The target is shikimate kinase.

Target sequence: MSLPKRVVLVGPMGAGKSTIGRMLAKELGYRFLDSDRIIEERCGANIPWIFDVEGESGFRERETAMLKELSEEPGTVLATGGGAVMRSENHALLKSDAMVVYLRASIDQQIERTRKDRNRPLLQNDNPEAVLRKLFALRDPIYTELADIVMHTDRKSPRLVVRQLVNRLNPKTPRHKRQRRKEGRSYAKGTS

Starting binder sequence: MTREETAELLHMYKSESIFVRSMAIDTKKKNPPDSPEAIQTVRELRGILEGIKARMEELEAML

Co-folded model of the target and the binder:
């Protein structure tokens, strides 16, 4: 039984990629990495500056190069950002020797979290709920198709999510939990 | 909000702005240029991006 060499977390802003990712990495004895922070550190520049000077294609080339380098490094939990999942060229790199986990919150939970944050820019638009629904409709299929595991996070603490992920990534009771990932039932289609 | 919390939130908005921009570009590439649905989607994404940029400017000023 073996843990995956790498774990990759995908999901929207506020899905807990950093909080859950750091806790998961600590539990597995892995390093936690954030793709957008790594790009900024390697460039010596913030990402808006990279876009202004090198354009979208310059950022994309740096992102893909970084993902390729990280795909060869075991013992990591990577939180993705920056639209890494939007380009098909990145999908093989994200999946290479990795379990991809979509941290999925229902659209209703995303709307509720946004309403509680009075300073979020989406609440300043004419119809922030419609905007969040549009973003969800555009993103959810991409994350679902990419993911090996869809982790439903509604109403769960970060500690519970991490415990459930550890069990799915390294099942210690192989009788029925071992088959969960692919044969199951899955309702959420994109989970497998 | 502490300085560390402000920096973390700024980082989250930076990542989100990149995703929204990428989504707008992808929508334009995958659809006919005169598709009404694609035009509306891109308009909505640009509005979201402008809101995110304004919030990032506020957060940067707090640092």
């Amino acid at each position: 039984m073996s843990l995956p060499k790498r774990v990759v977390l995908v999901g929207p802003m506020g899905a807990g990629k950093s909080t859950i990712g750091r806790m998961l990495a600590k539990e597995l004895g892995y390093r936690f990495l954030d793709s957008d922070r790594i790009i900024e550190e390697r460039c010596g520049a913030n990402i808006p500056w990279i876009f202004d000077v090198e354009g979208e294609s310059g950022f994309r080339e740096r992102e893909t190069a970084m993902l390729k380098e990280l795909s060869e490094e075991p013992g990591t939990v990577l939180a993705t950002g920056g639209g890494a999942v939007m380009r098909s060229e990145n999908h093989a790199l994200l999946k290479s020797d990795a379990m991809v986990v979509y941290l999925r919150a229902s659209i209703d939970q995303q709307i509720e979290r946004t309403r509680k944050d009075r300073n979020r820019p989406l609440l300043q638009n004419d119809n922030p709920e419609a905007v969040l629904r549009k973003l969800f409709a555009l993103r959810d299929p991409i994350y679902t198709e990419l993911a090996d595991i869809v982790m439903h996070t509604d109403r769960k603490s970060p500690r519970l999510v991490v415990r459930q992920l550890v069990n799915r990534l390294n099942p210690k009771t192989p009788r029925h939990k071992r088959q969960r990932r692919k044969e199951g039932r899955s309702y959420a289609k994109g989970t497998s | 909000m502490t300085r560390e919390e402000t920096a973390e939130l700024l980082h989250m908005y930076k990542s989100e702005s990149i995703f929204v921009r990428s989504m707008a570009i992808d929508t334009k590439k995958k659809n006919p240029p005169d598709s009404p649905e694609a035009i509306q989607t891109v308009r909505e994404l640009r509005g979201i991006l402008e809101g995110i940029k304004a919030r990032m400017e506020e957060l940067e000023a707090m640092l």

Every structure and outcome here comes from computer prediction, and nothing was measured in a lab.

## Design 1: F19W

Problem: In the starting binder, our first baseline, F19 on helix 1 lies against target G83, V85, M86, R139 and Y143. Does F19W strengthen predicted binding?

Solution: No, predicted binding stays about the same, and F19 remains. Tryptophan reaches the same residues, so its larger ring seems to fit without adding anything.

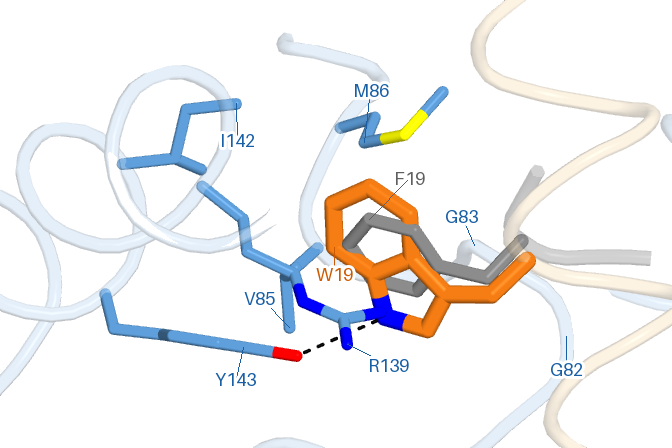
F19W near G83, V85, M86, R139 and Y143, with the old side chain gray, the new one orange and target residues blue. Here and below, any dashes link polar atoms that lie close in one sampled model; a bond that most other predictions lack is treated as absent in the text.

## Design 2: K14Q + M23A

Problem: On helix 1, binder K14 forms a salt bridge with target E40, and binder M23 rests on target M86, L135 and L138. Tell me whether K14Q + M23A leaves predicted binding better or worse.

Solution: Better, and this becomes the baseline. Q14 hydrogen-bonds to target E40 and meets I47, while A23 only grazes M86 and L138. Less bulk may let the helix settle differently, but neither mutation can be credited alone.

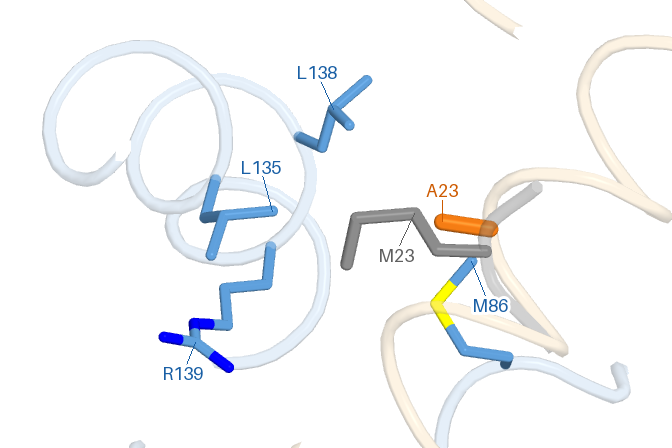
M23A beside target M86, L135, L138 and R139.

## Design 3: G51F

Problem: Binder G51, on helix 2, has no lasting contact with the target. How would G51F change predicted engagement?

Solution: It weakens predicted engagement, so G51 stays. The ring reaches target L123, but binder Y13 and Q14 lose hydrogen bonds to target D117 and E40. The added bulk may nudge helix 1 out of place.

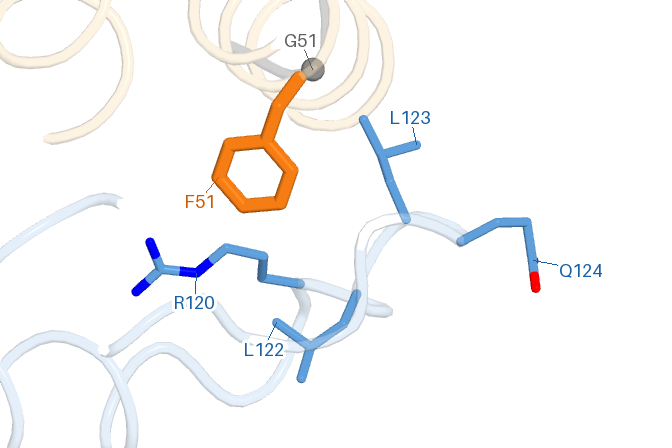
G51F near target R120, L122, L123 and Q124.

## Design 4: F19Y

Problem: Binder F19 now sits among target G82, M86, L135 and R139. Does F19Y strengthen predicted binding?

Solution: No, predicted binding gets weaker, and F19 is kept. Tyrosine loses target L135 but holds the other contacts. Since tryptophan was tolerated earlier, the trouble is probably a hydroxyl in a greasy pocket more than size.

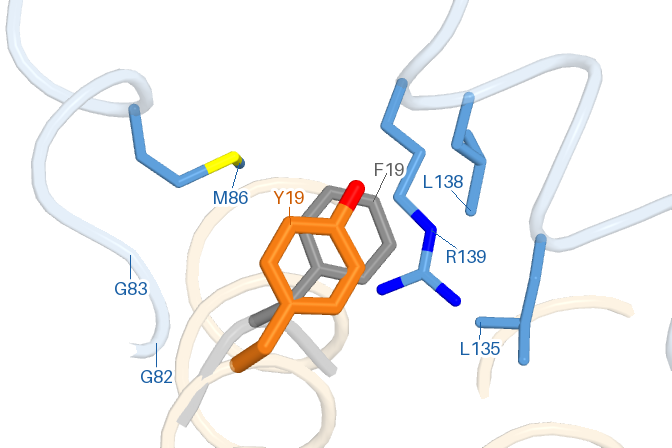
F19Y among target G82, M86, L135 and R139.

## Design 5: L9F + I25V

Problem: On helix 1, binder L9 touches target D117, and binder I25 touches target E56. Tell me whether L9F + I25V improves or worsens predicted binding.

Solution: Neither; it looks about equal, and the baseline stands. Both new side chains merely brush those partners. Hydrophobic contacts with acidic residues may have offered little to lose.

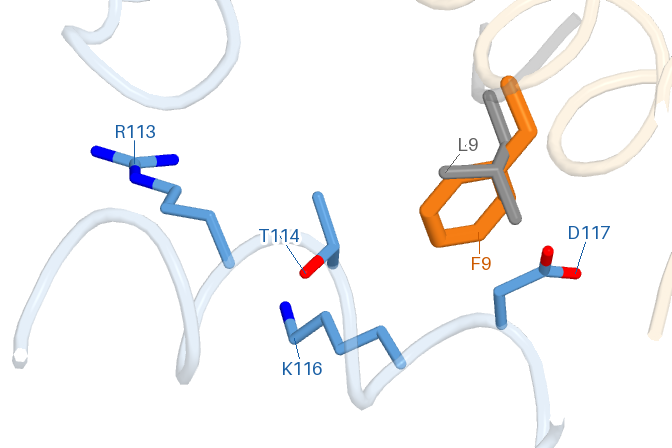
L9F near target R113, T114, K116 and D117.

## Design 6: S15H

Problem: Binder S15, on helix 1, hydrogen-bonds to the backbone of target G82. How would S15H change predicted engagement?

Solution: It weakens predicted engagement, so S15 stays. Histidine keeps that bond, adds one to target K17 and presses against P12, M13 and G81. However, binder Y13 and E16 lose target M13, suggesting that the ring wedges its neighbours away.

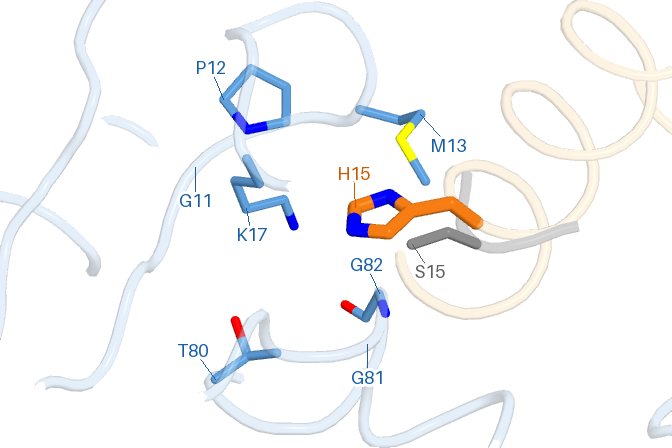
S15H among target P12, M13, K17, G81 and G82.

## Design 7: I18W + R55F

Problem: Binder I18, on helix 1, nestles against target I47 and F59. Binder R55, on helix 2, forms a salt bridge with target D117 and touches R120. Does I18W + R55F strengthen predicted binding?

Solution: No, predicted binding gets weaker, and both are dropped. W18 trades its partners for target F51, while F55 lies on target N119 and P121. Poorer hydrophobic fit, the missing salt bridge or both could be responsible.

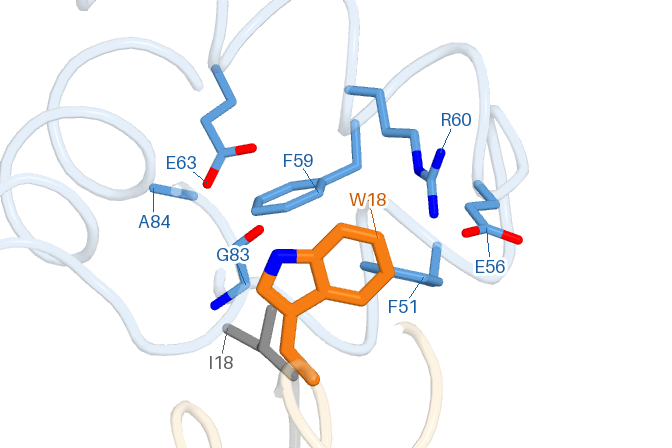
I18W near target F51, E56, F59 and R60.

## Design 8: M12E

Problem: Binder M12, on helix 1, leans on target M13. Tell me whether M12E leaves predicted binding better or worse.

Solution: Better, and E12 joins the baseline. Glutamate keeps the contact and hydrogen-bonds to the backbone of target G14, although binder Y13 loses its bond to target D117. This glycine-rich loop, with its backbone NH groups, probably suits a polar side chain.

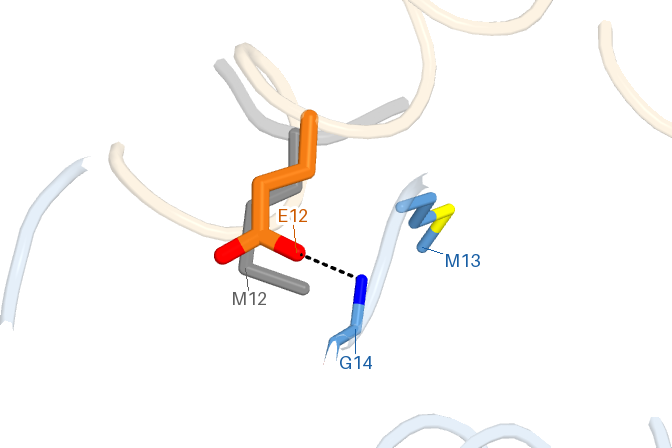
M12E beside target M13 and G14.

## Design 9: F19M + V20M

Problem: Binder F19 contacts target G82, M86 and R139, while its neighbour V20 skims target L135. How would F19M + V20M change predicted engagement?

Solution: It greatly weakens predicted engagement, and the baseline stands. M19 keeps the same partners and M20 reaches target L135, but binder Q14 loses target E40 and I47. A flexible chain may fill the pocket less well than a ring, though either mutation could be the cause.

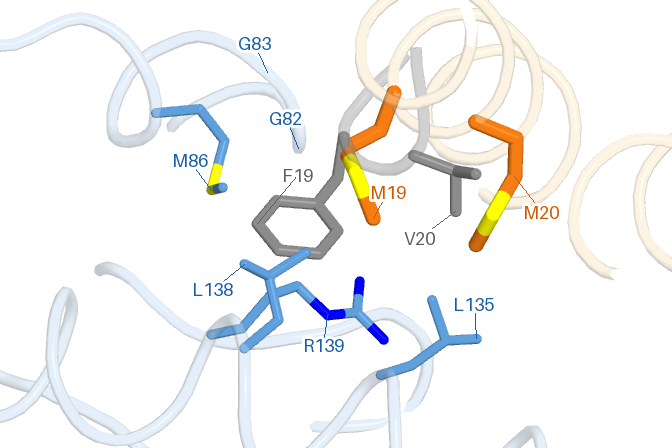
F19M + V20M near target G82, M86, L135 and R139.

## Design 10: Y13N

Problem: Binder Y13, on helix 1, lies against target M13. Does Y13N strengthen predicted binding?

Solution: No, predicted binding gets much weaker, so Y13 stays. The complex is too uncertain for its contacts to be read. Short, polar asparagine probably cannot cover methionine as a ring does, and it also favors helices less.

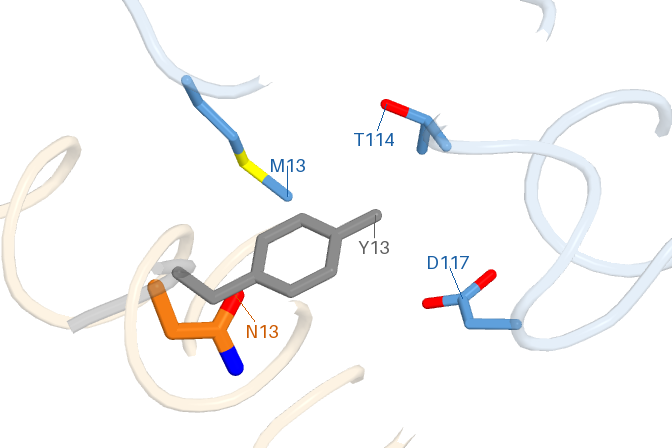
Y13N overlaid on the baseline's pose, near target M13, T114 and D117.

## Design 11: E58R

Problem: Binder E58, on helix 2, makes no consistent target contact. Tell me whether E58R improves or worsens predicted binding.

Solution: Neither; it looks about equal, and E58 remains. Arginine reaches target N119 but forms no salt bridge, and a touch at the rim is probably worth little.

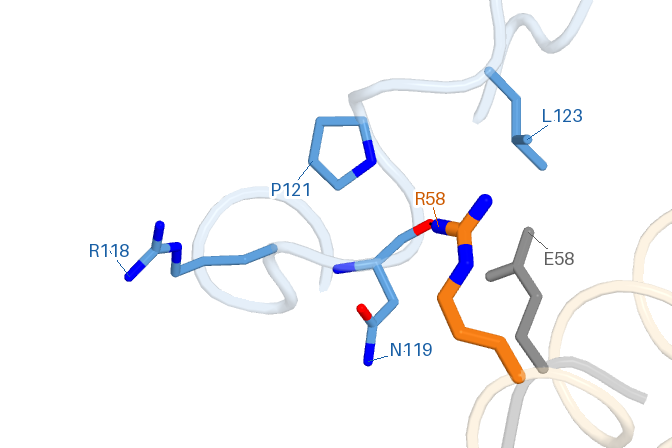
E58R near target R118, N119, P121 and L123.

## Design 12: Y13Q

Problem: Binder Y13 still rests on target M13. How would Y13Q change predicted engagement?

Solution: It weakens predicted engagement, and Y13 is kept. Glutamine still reaches target M13, but binder E12 loses its bond to target G14. Both amides fare worse than tyrosine, which suggests that the broad ring matters.

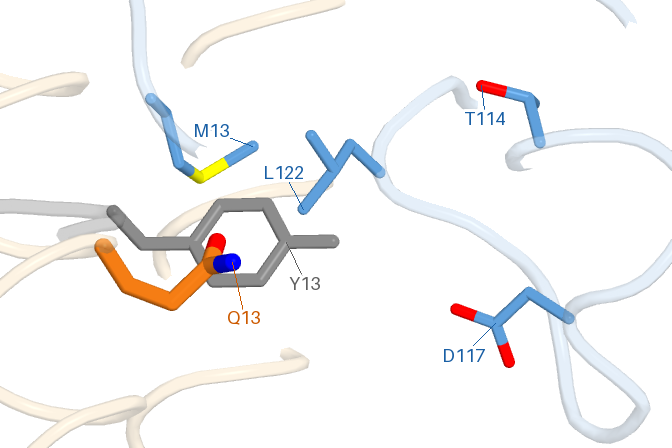
Y13Q near target M13, T114, D117 and L122.

## Design 13: E16F

Problem: Binder E16, on helix 1, touches target M13 and forms a salt bridge with R139. Does E16F strengthen predicted binding?

Solution: No, predicted binding gets much weaker, so E16 stays. Phenylalanine meets target M13 and L135, but the salt bridge is gone. Hydrophobic contact apparently cannot make up for leaving the target's arginine without this partner.

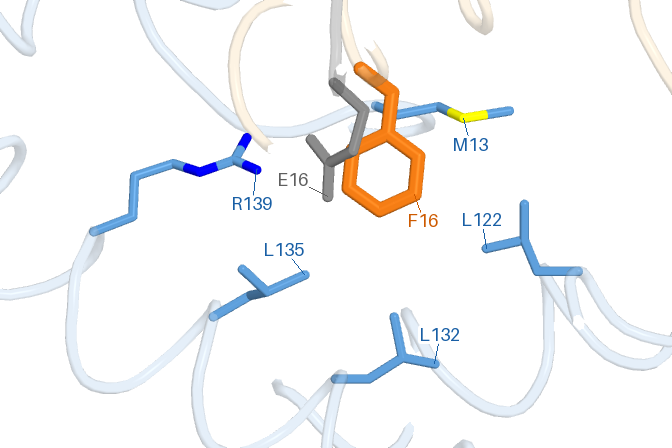
E16F among target M13, L135 and R139.

## Design 14: S22L

Problem: Binder S22, on helix 1, touches target M86. Tell me whether S22L leaves predicted binding better or worse.

Solution: Better, and L22 enters the baseline. Leucine contacts target F51, R60, G83 and M86, probably filling a hollow that serine left open. Binder R21 gains a salt bridge with target D52, while binder E12 and Q14 give up their hydrogen bonds.

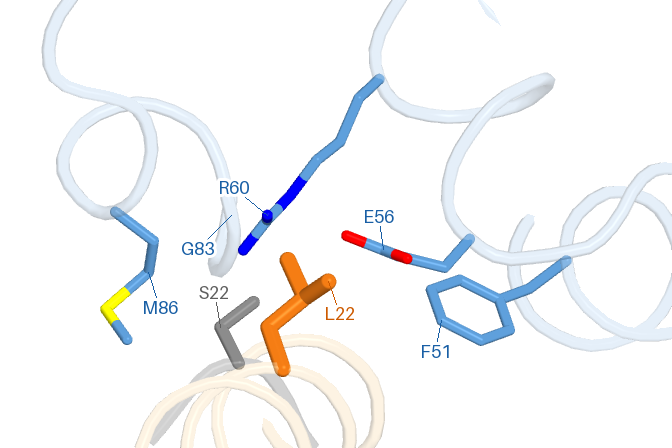
S22L among target F51, R60, G83 and M86.

## Design 15: E12S

Problem: Binder E12 now touches target M13 and forms a salt bridge with R120. How would E12S change predicted engagement?

Solution: It leaves predicted engagement essentially unchanged, and E12 remains. Serine keeps target M13 without the salt bridge, so the charge seems dispensable.

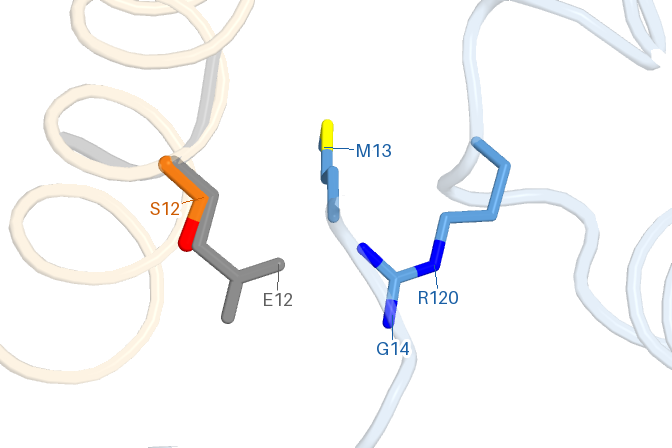
E12S beside target M13, G14 and R120.

## Design 16: E12Y

Problem: Binder E12 keeps its contacts with target M13 and R120. Does E12Y strengthen predicted binding?

Solution: No, predicted binding gets much weaker, and E12 stays. Tyrosine lies against target M13 and G14 and loses the salt bridge. Serine lost it harmlessly, so crowding of the loop is the likelier cause.

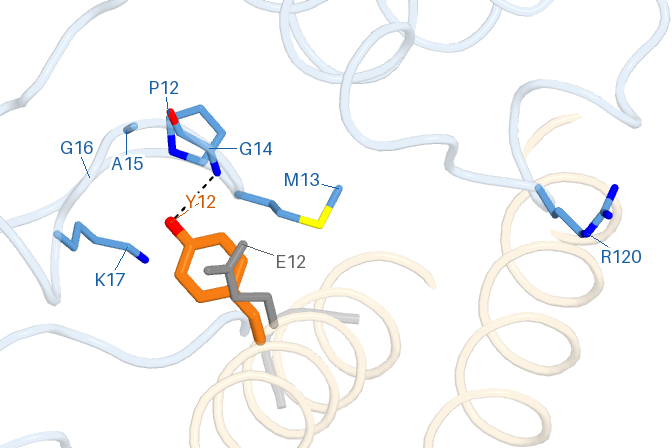
E12Y near target M13, G14, K17 and R120.

## Design 17: E12D + I25R

Problem: Binder E12 pairs with target R120 beside M13, and binder I25 now lies on target F51 and E56. Tell me whether E12D + I25R improves or worsens predicted binding.

Solution: It worsens, and both are dropped. D12 keeps target M13 but misses R120. R25 leaves target F51 and forms a salt bridge with E56, which binder K29 loses. Given the serine result, I25R is a plausible cause, but it is not tested alone.

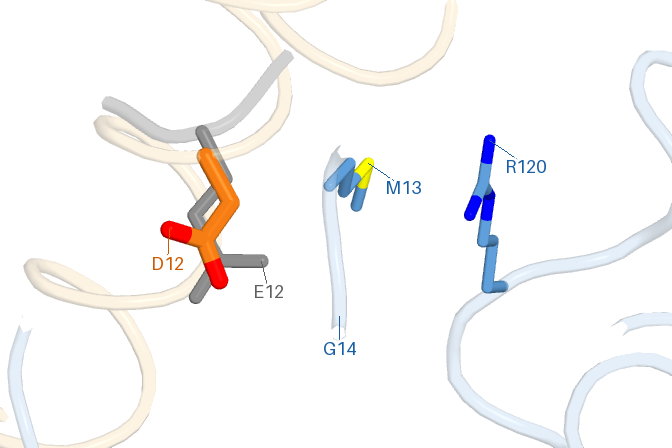
E12D beside target M13, G14 and R120.

## Design 18: D26E + P32S

Problem: Binder D26, on helix 1, forms a salt bridge with target R60 and sits near the like-charged E56. Binder P32, in a loop, has no regular target contact. How would D26E + P32S change predicted engagement?

Solution: It greatly weakens predicted engagement, and the baseline stands. No reliable pose emerges, so contacts cannot explain the result. A longer acid might approach target E56, or losing proline might loosen the loop.

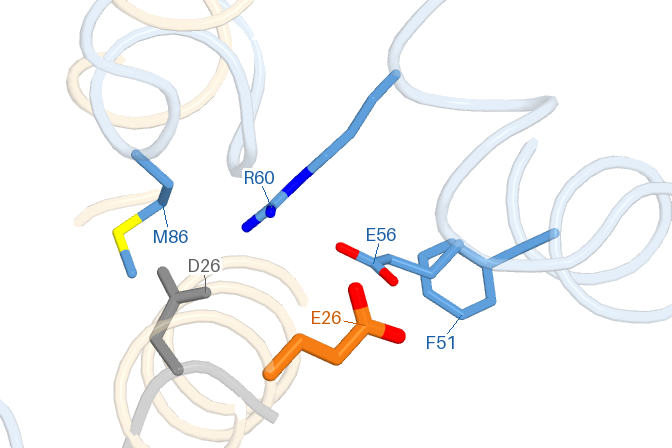
D26E overlaid on the baseline's pose, near target F51, E56, R60 and M86.

## What the target wants

The best binder is design 14, carrying M12E + K14Q + M23A + S22L. It has a confidently modelled interface and is predicted to bind far better than the start.

Final binder sequence: MTREETAELLHEYQSESIFVRLAAIDTKKKNPPDSPEAIQTVRELRGILEGIKARMEELEAML

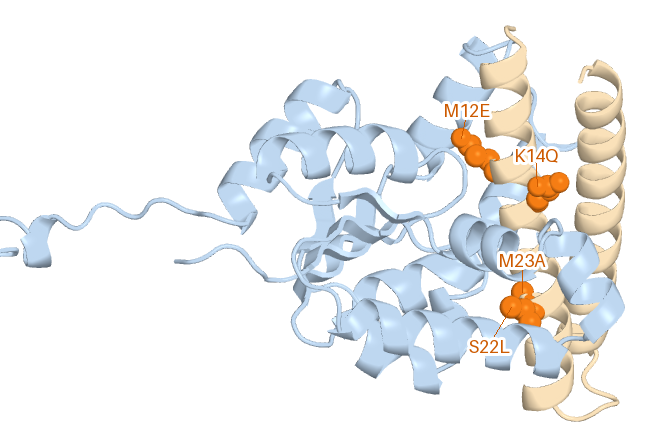
The final complex, with the target pale blue, the binder pale orange and side chains that differ from the start as orange spheres.

The predictions favor a hydrophobic core on binder helix 1: I18 against target I47, F51 and F59, a ring without a hydroxyl at 19 by target M86 and L135, and leucine at 22 between target F51 and M86. Binder Q14 and A23 help as a pair.

Around target M13, they favor an aromatic ring at binder 13, glutamate or serine at 12, a small residue at 15, and glutamate at 16 to pair with target R139. In the final model, binder R21, D26 and K29 add salt bridges to target D52, R60 and E56, and helix 2 contributes I48 against target L123, V131 and L135.

The predictions argue against bulky rings at binder 12, 15, 16 and 51, and against polar amides at 13. A new contact tends to help only when it fills available space without disturbing what already holds the interface.